The binder covered a largely helical surface near the C-terminus of its target, a polymerase beta nucleotidyltransferase domain-containing protein from Bacteria division WOR-3. Aromatic side chains clustered at one end of this surface, and aliphatic ones mingled with lysines at the other.

Target sequence: MNLNETKQCLQNYFGTKTEILAAYLFGSACKGRMRKNSDIDIAVLIDADRGKKHLRYRIEISTDLSDLLKRRIDLVILNYSNLLIRAQVFETGLLVYERCSRSRALFQAASMSQYYDYKRYFQFHADILSSKIKEIGLG

Starting binder: DYEELFKLFDSIKNVSDEDRKEVRSYQKKLLKAYKEVMGSSDKSSFSKFVKVQKKLDKKIDKILKKNN

Backbone model:
Amino acid sequence: MNLNETKQCLQNYFGTKTEILAAYLFGSACKGRMRKNSDIDIAVLIDADRGKKHLRYRIEISTDLSDLLKRRIDLVILNYSNLLIRAQVFETGLLVYERCSRSRALFQAASMSQYYDYKRYFQFHADILSSKIKEIGLG
Amino acid sequence: DYEELFKLFDSIKNVSDEDRKEVRSYQKKLLKAYKEVMGSSDKSSFSKFVKVQKKLDKKIDKILKKNN
Repeated sequence: MNLNETKQCLQNYFGTKTEILAAYLFGSACKGRMRKNSDIDIAVLIDADRGKKHLRYRIEISTDLSDLLKRRIDLVILNYSNLLIRAQVFETGLLVYERCSRSRALFQAASMSQYYDYKRYFQFHADILSSKIKEIGLG
Repeated sequence: DYEELFKLFDSIKNVSDEDRKEVRSYQKKLLKAYKEVMGSSDKSSFSKFVKVQKKLDKKIDKILKKNN
């Protein structure tokens, strides 16, 4: 199984799922470092708020994909994930399926804007504190 | 990068053992709160970080005044 075959398989599967707006490979699978016994990391963006049923949906999709790809699947639903996972997927993942470009782009922009706002805040504070620590050392 | 900054603090010699102990206590709390902001979905995590940040900044400012 190679990356192009996996991508085609995922495109065909997600094409049958109208609630899936976009899907990504991320982690070791998209870097060509996939080990034989490692999980395939897949992220999906959905168009519906499934509330507390999203865990059941995650299991259903991961089970389907595991059967299809003959590998263990680690599925993330981006709508319910934290900013660190979202940033990892959007910065280093491979977009393998997209149904609605506008919805994906808006979700990605909102997620990455918040992620970078926090990252800039933390870097600014760390820089200020580092400067004060250096000053303590000199005095 | 908070980890590099705290390594820098550990390397300076003109800080009392008492002040080091206090800074290390806030260092641990700050790093935990930082990870919660970036790695959890809890909306209150940033507010918790800011509370710890203010206490650590105050301690560093106090040490800075002592050494100047």

The binder was a three-helix, 68-residue miniprotein, so every residue numbered above 68 here is the target's. Nothing was measured in the lab: the structures were computed, and each effect was judged from the modelled interface.

The first variant was V37L+L56I+N68L. V37 in helix 2 had rested against Y118 and F122, L56 in helix 3 against L129, and terminal N68 had hydrogen-bonded to E135. With these swapped in, the binder was predicted to be much weaker than the starting design. L37 kept both aromatic partners and L68 found I136, but I56 had no lasting contact. Lost packing or the lost hydrogen bond may have contributed.

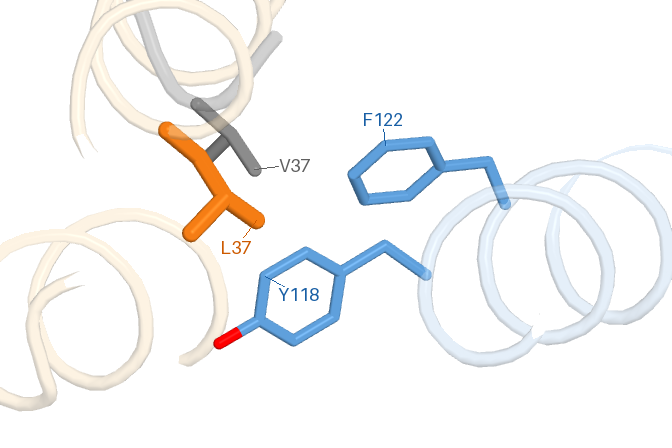
V37L beside Y118 and F122, with the old side chain gray, the new one orange and target residues blue. Here and below, any dashes link polar atoms that lie close in one sampled model; only those that persist from model to model count as bonds in the text.

L5A+L8E+Y34A also began from the starting design. In helix 1, L5 had touched A126, L129, S130 and I133, and L8 had touched I133 and K134, while Y34 in helix 2 lay against F122. This variant likely ranked above the start as a binder, and became the current lead. A5 retained only S130, E8 hydrogen-bonded to that serine, and A34 still reached F122. Less bulk and a polar partner for S130 may have seated the helices better, though no substitution was tested alone.

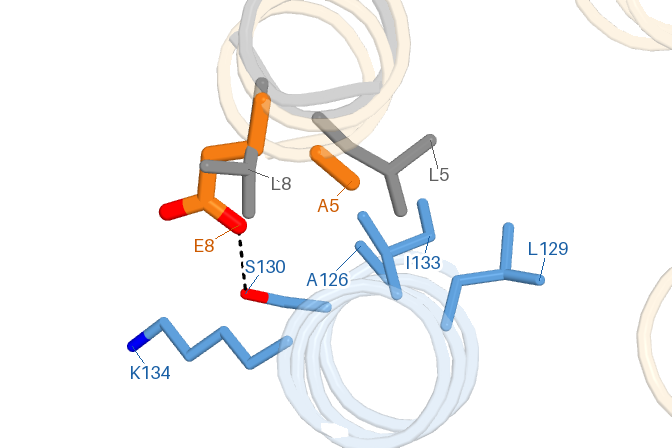
L5A and L8E with A126, L129, S130, I133 and K134.

In G39L+F49Y, G39 of helix 2 had only grazed N82, and F49 of helix 3 had leaned on Y121 and F122. Introducing the pair raised the predicted affinity, and this became the current lead, carrying all five substitutions forward. L39 covered N82 and L84, plausibly burying surface that glycine could not, while Y49 kept the same aromatic neighbours. Elsewhere, E4 gained a salt bridge to K134.

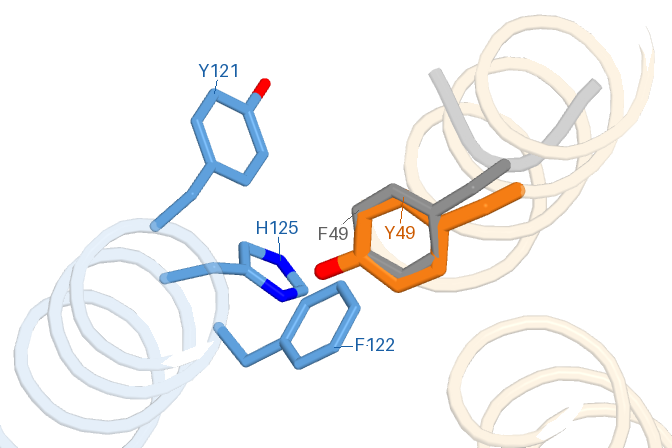
F49Y with Y121, F122 and H125.

D1N+Y2S altered the N-terminus, where D1 had made a backbone hydrogen bond to Q123, and Y2 had lain against H125 and A126, hydrogen-bonding to the histidine. Once these were swapped in, modelled binding was far weaker than for the current lead. N1 only brushed Q123 and S2 only brushed A126. Serine was probably too small to replace the ring.

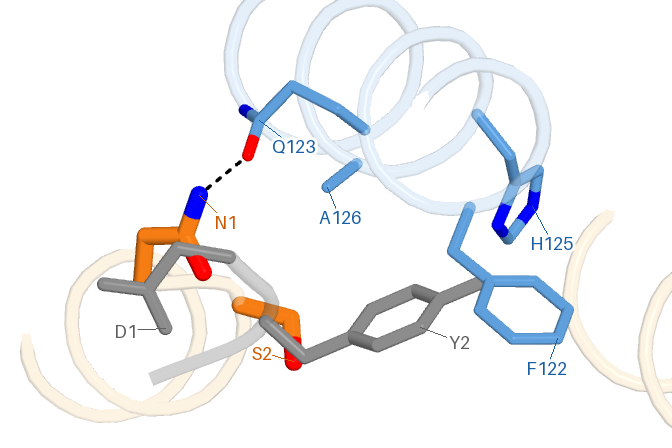
Y2S and D1N with F122, Q123, H125 and A126.

Y2I+Y49F changed the tyrosine beside H125 and A126 and the one against Y121 and F122. The variant was expected to rank far below the current lead. F49 kept its partners, whereas I2 lost H125 and scarcely reached F122 and A126. That pointed to position 2, where a branched aliphatic group seemed a poor stand-in for a flat ring.

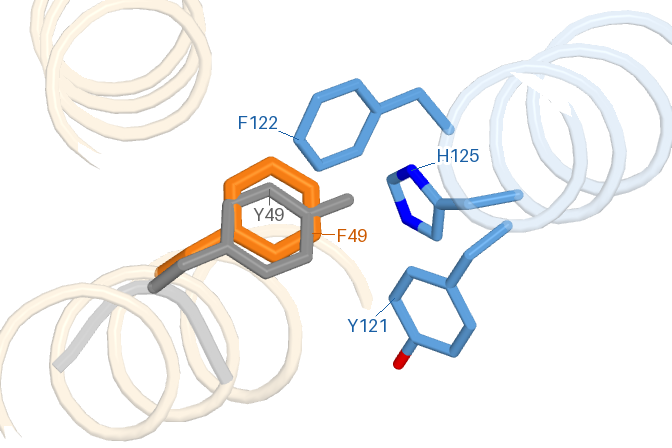
Y49F with Y121, F122 and H125.

Y2F+E8L removed the hydroxyl that bonded to H125 and the carboxylate that engaged S130 and K134. Introducing them left predicted affinity about the same, and the current lead stayed. F2 lay against F122, H125 and A126, and L8 against S130, I133 and K134. Nonpolar packing apparently made up for the polar bonds, suggesting that the ring at position 2 mattered more than its hydroxyl.

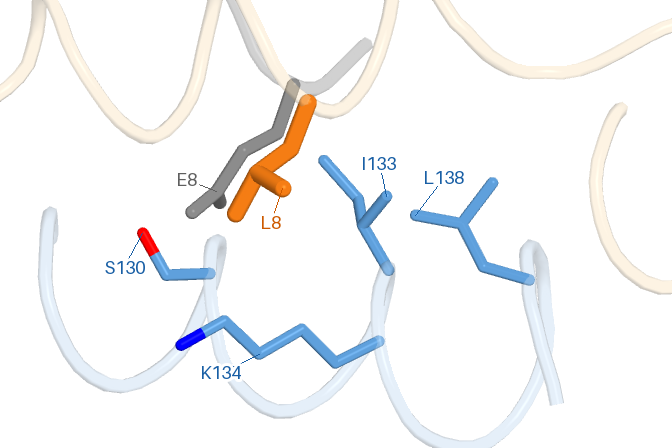
E8L with S130, I133, K134 and L138.

D1N+D57Q replaced the aspartate whose backbone bonded to Q123 and the helix 3 aspartate that hydrogen-bonded to H125. With these swapped in, the model bound much like the current lead, which was kept. Both new residues made only glancing contacts, Q57 with I128 and K132. Y2 lost its hydrogen bond but gained L129. Those polar bonds looked dispensable here, and the tolerance of D1N implicated Y2S in the earlier drop.

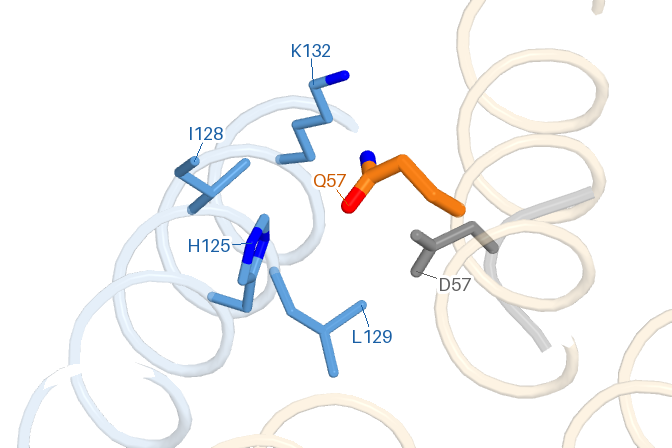
D57Q with H125, I128, L129 and K132.

In E8Q+V37I+L39F, E8 had engaged S130 and K134, V37 had met Y118 and F122, and L39 had covered N82 and L84. The variant likely ranked well below the current lead as a binder. I37 and F39 kept the same partners, and Q8 held S130, but the salt bridges from positions 4 and 8 to K134 disappeared. Glutamine may have given up the charge without supplying leucine's packing, or the larger helix 2 residues may have fitted poorly.

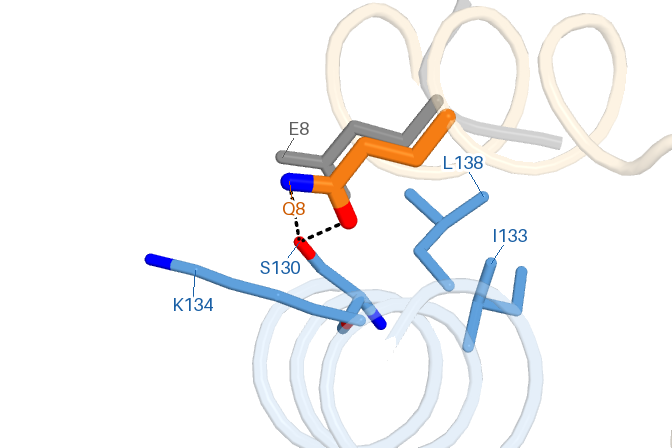
E8Q with S130, I133, K134 and L138.

Y49F+Q53M changed neighbours on helix 3: Y49 had rested on Y121 and F122, and Q53 had hydrogen-bonded to Y121 and touched H125. Introducing them roughly preserved the computed affinity without displacing the current lead. F49 kept its contacts, and M53 lay along Y121 and H125, perhaps trading a hydrogen bond for packing. The hydroxyl at 49 thus seemed optional, making Y2I and G39L the likelier causes of their respective earlier results.

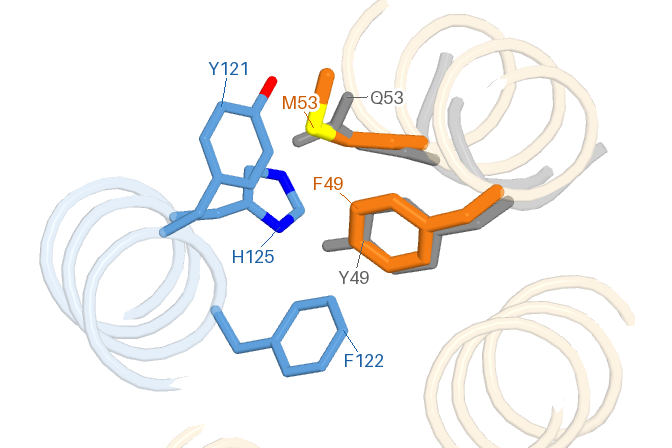
Y49F and Q53M with Y121, F122 and H125.

Y2F+I12A paired a change at the H125 contact with one in the loop after helix 1, where I12 had nestled against I133, G137 and L138. With these swapped in, the binder was predicted to be weaker than the current lead. A12 barely reached G137, and F2 sat against A126 and L129, away from H125. Since Y2F had been tolerated alongside E8L, the shortened loop residue was the likelier cause.

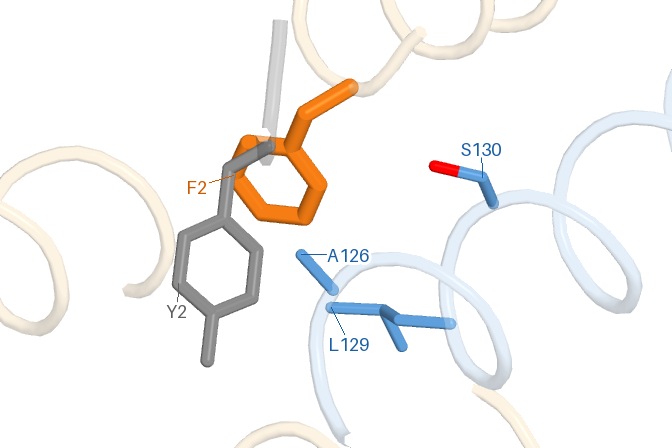
Y2F with A126, L129 and S130, the old binder superimposed on the new pose.

Y2M+E8Q+F9V ran along helix 1, where Y2 had met H125 and A126, E8 had met S130 and K134, and F9 had met I133. Its expected rank as a binder was far below the current lead. M2 and V9 made only marginal contacts, and Q8 touched S130 and I133 but not K134. Losing both rings and a charge probably loosened this helix.

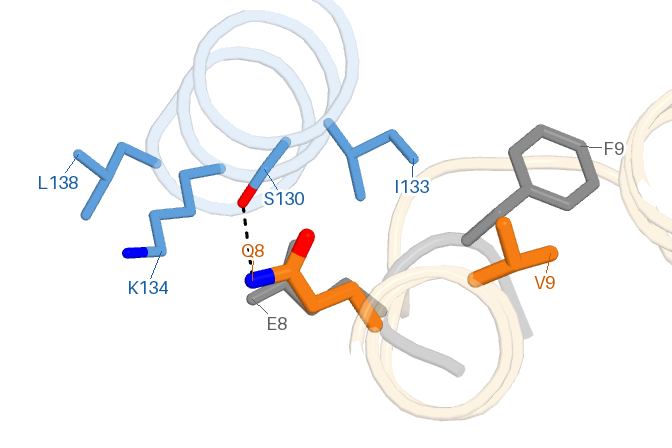
E8Q and F9V with S130, I133, K134 and L138.

In A5E+Y49I, A5 had sat against L129 and S130, and Y49 against Y121 and F122. Introducing the pair sharply lowered predicted affinity relative to the current lead. The model could not place the binder reliably, so no new contacts could be read. A carboxylate forced against L129 or a missing ring at 49 were both plausible causes.

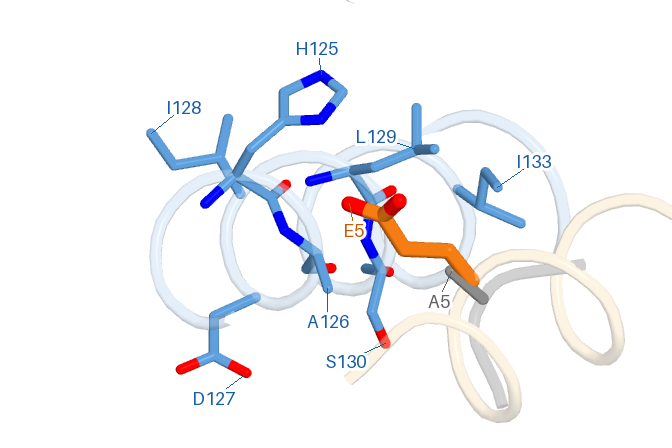
A5E with H125 through S130 and I133, the variant superimposed on the earlier design's pose.

Y2N+E4I+D57S replaced Y2 and D57, both hydrogen-bonded to H125, and E4, the salt-bridge partner of K134. With these swapped in, the modelled binder was much weaker than the current lead. N2 touched only A126, I4 found no stable partner, and S57 hydrogen-bonded to K132. Earlier variants had tolerated losing the E4 bridge or the D57 bond, so suspicion again fell on the missing ring.

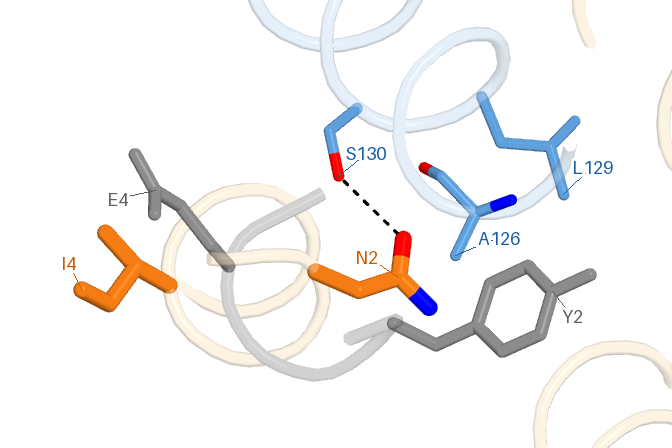
Y2N and E4I with A126, L129 and S130, the old binder superimposed on the new pose.

V37A+I60H changed the valine against Y118 and F122 and the helix 3 isoleucine against L129. The variant likely ranked far beneath the current lead as a binder. A37 lost F122, while H60 spread across L129, K132 and I136. That wider reach may have meant burying a polar ring among greasy side chains, and alanine may have left a gap.

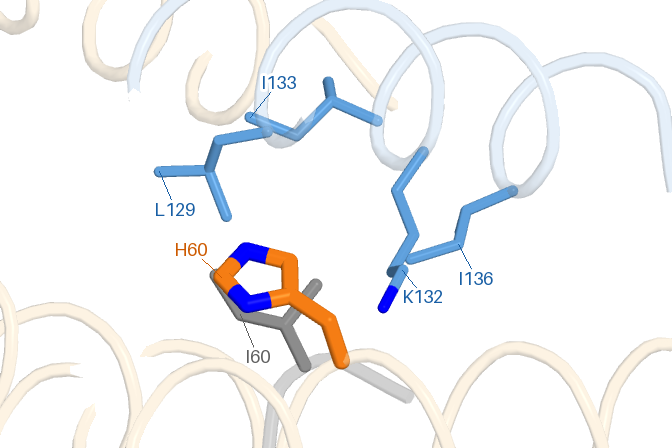
I60H with L129, K132, I133 and I136.

D1F+N68A altered both termini, where D1 had bonded through its backbone to Q123 and N68 had rested on I136. Introducing them cut predicted affinity far below that of the current lead. F1 lay against K119 and F122 instead, and A68 hardly reached I136. The contacts did not readily explain so large a drop.

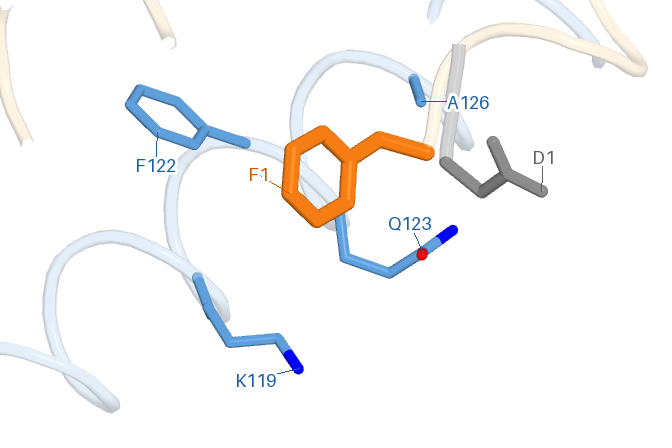
D1F with K119, F122, Q123 and A126.

F6K+K13G involved F6 in helix 1, which had only skimmed L129, and K13 in the following loop, which had no consistent target contact. With these swapped in, computed binding was far weaker than for the current lead. Neither new residue held the target, yet the D1 bond to Q123, the Y2 packing against H125 and the E4 salt bridge all vanished. The effect was probably indirect, through poorer packing within the binder or a floppier loop.

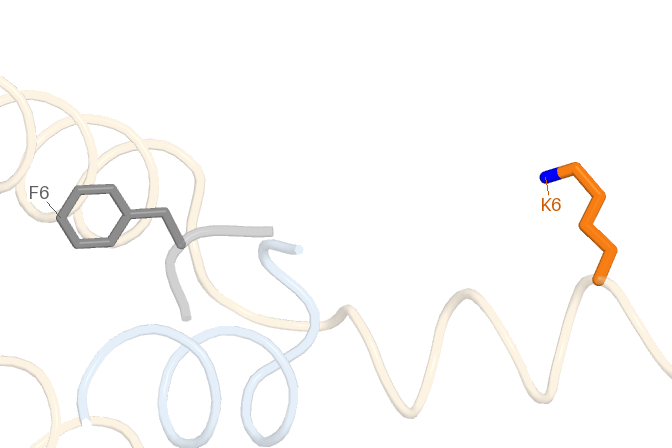
F6K, with the old binder superimposed on the new pose and no target residue near enough to draw.

In L30Y+Y49W, L30 of helix 2 had just grazed H125, and Y49 had lain against Y121 and F122. The variant was expected to rank far below the current lead. Y30 only brushed F122 and H125, while W49 added H125 to its partners. Y2 lost its hydrogen bond and both K134 salt bridges went, so the larger rings may have crowded the interface and shifted helix 1.

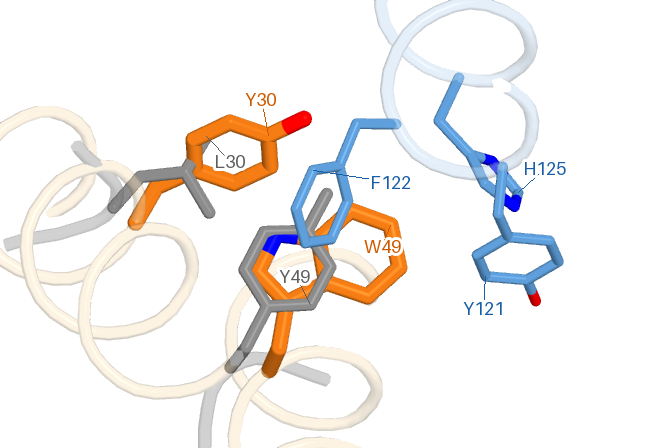
Y49W and L30Y with Y121, F122 and H125.

The best design overall was L5A+L8E+Y34A+G39L+F49Y, which had a confidently modelled interface and was predicted to bind better than the start.

Final binder: DYEEAFKEFDSIKNVSDEDRKEVRSYQKKLLKAAKEVMLSSDKSSFSKYVKVQKKLDKKIDKILKKNN

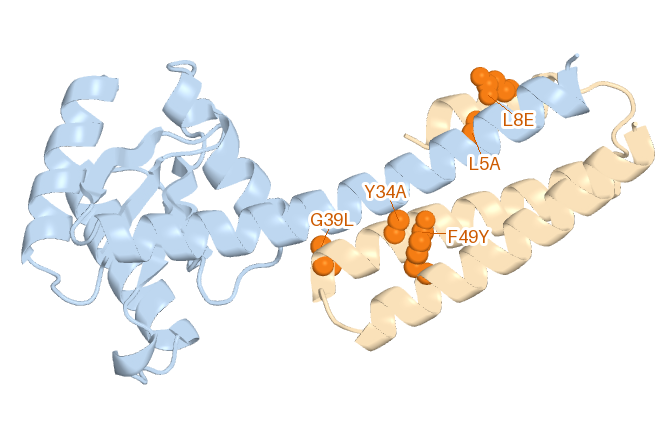
The final complex, with the target pale blue, the binder pale orange and side chains that differ from the start as orange spheres.

Although substitutions always came in groups, the predictions favored a recognisable pattern. The target's Y118, Y121 and F122 were best served by V37, M38 and F46, with tyrosine or phenylalanine at 49 and glutamine or methionine at 53. L39 covered N82 and L84, and M38 also bonded to the L83 backbone. H125 and A126 favored an aromatic ring at position 2, with the hydroxyl optional. Alanine suited positions 5 and 34, and either glutamate or leucine suited position 8 beside S130 and K134. The stretch from L129 to L138 favored hydrophobic partners, namely F9, I12, I60 and L64, with D61 pairing with K132.

The predictions argued against a non-aromatic residue at 2, glutamine at 8, glutamate at 5, smaller residues at 9 or 12, histidine at 60, isoleucine or tryptophan at 49, and replacing V37, though each shared the blame with other substitutions. They also favored keeping F6 and K13, despite their having little or no contact with the target.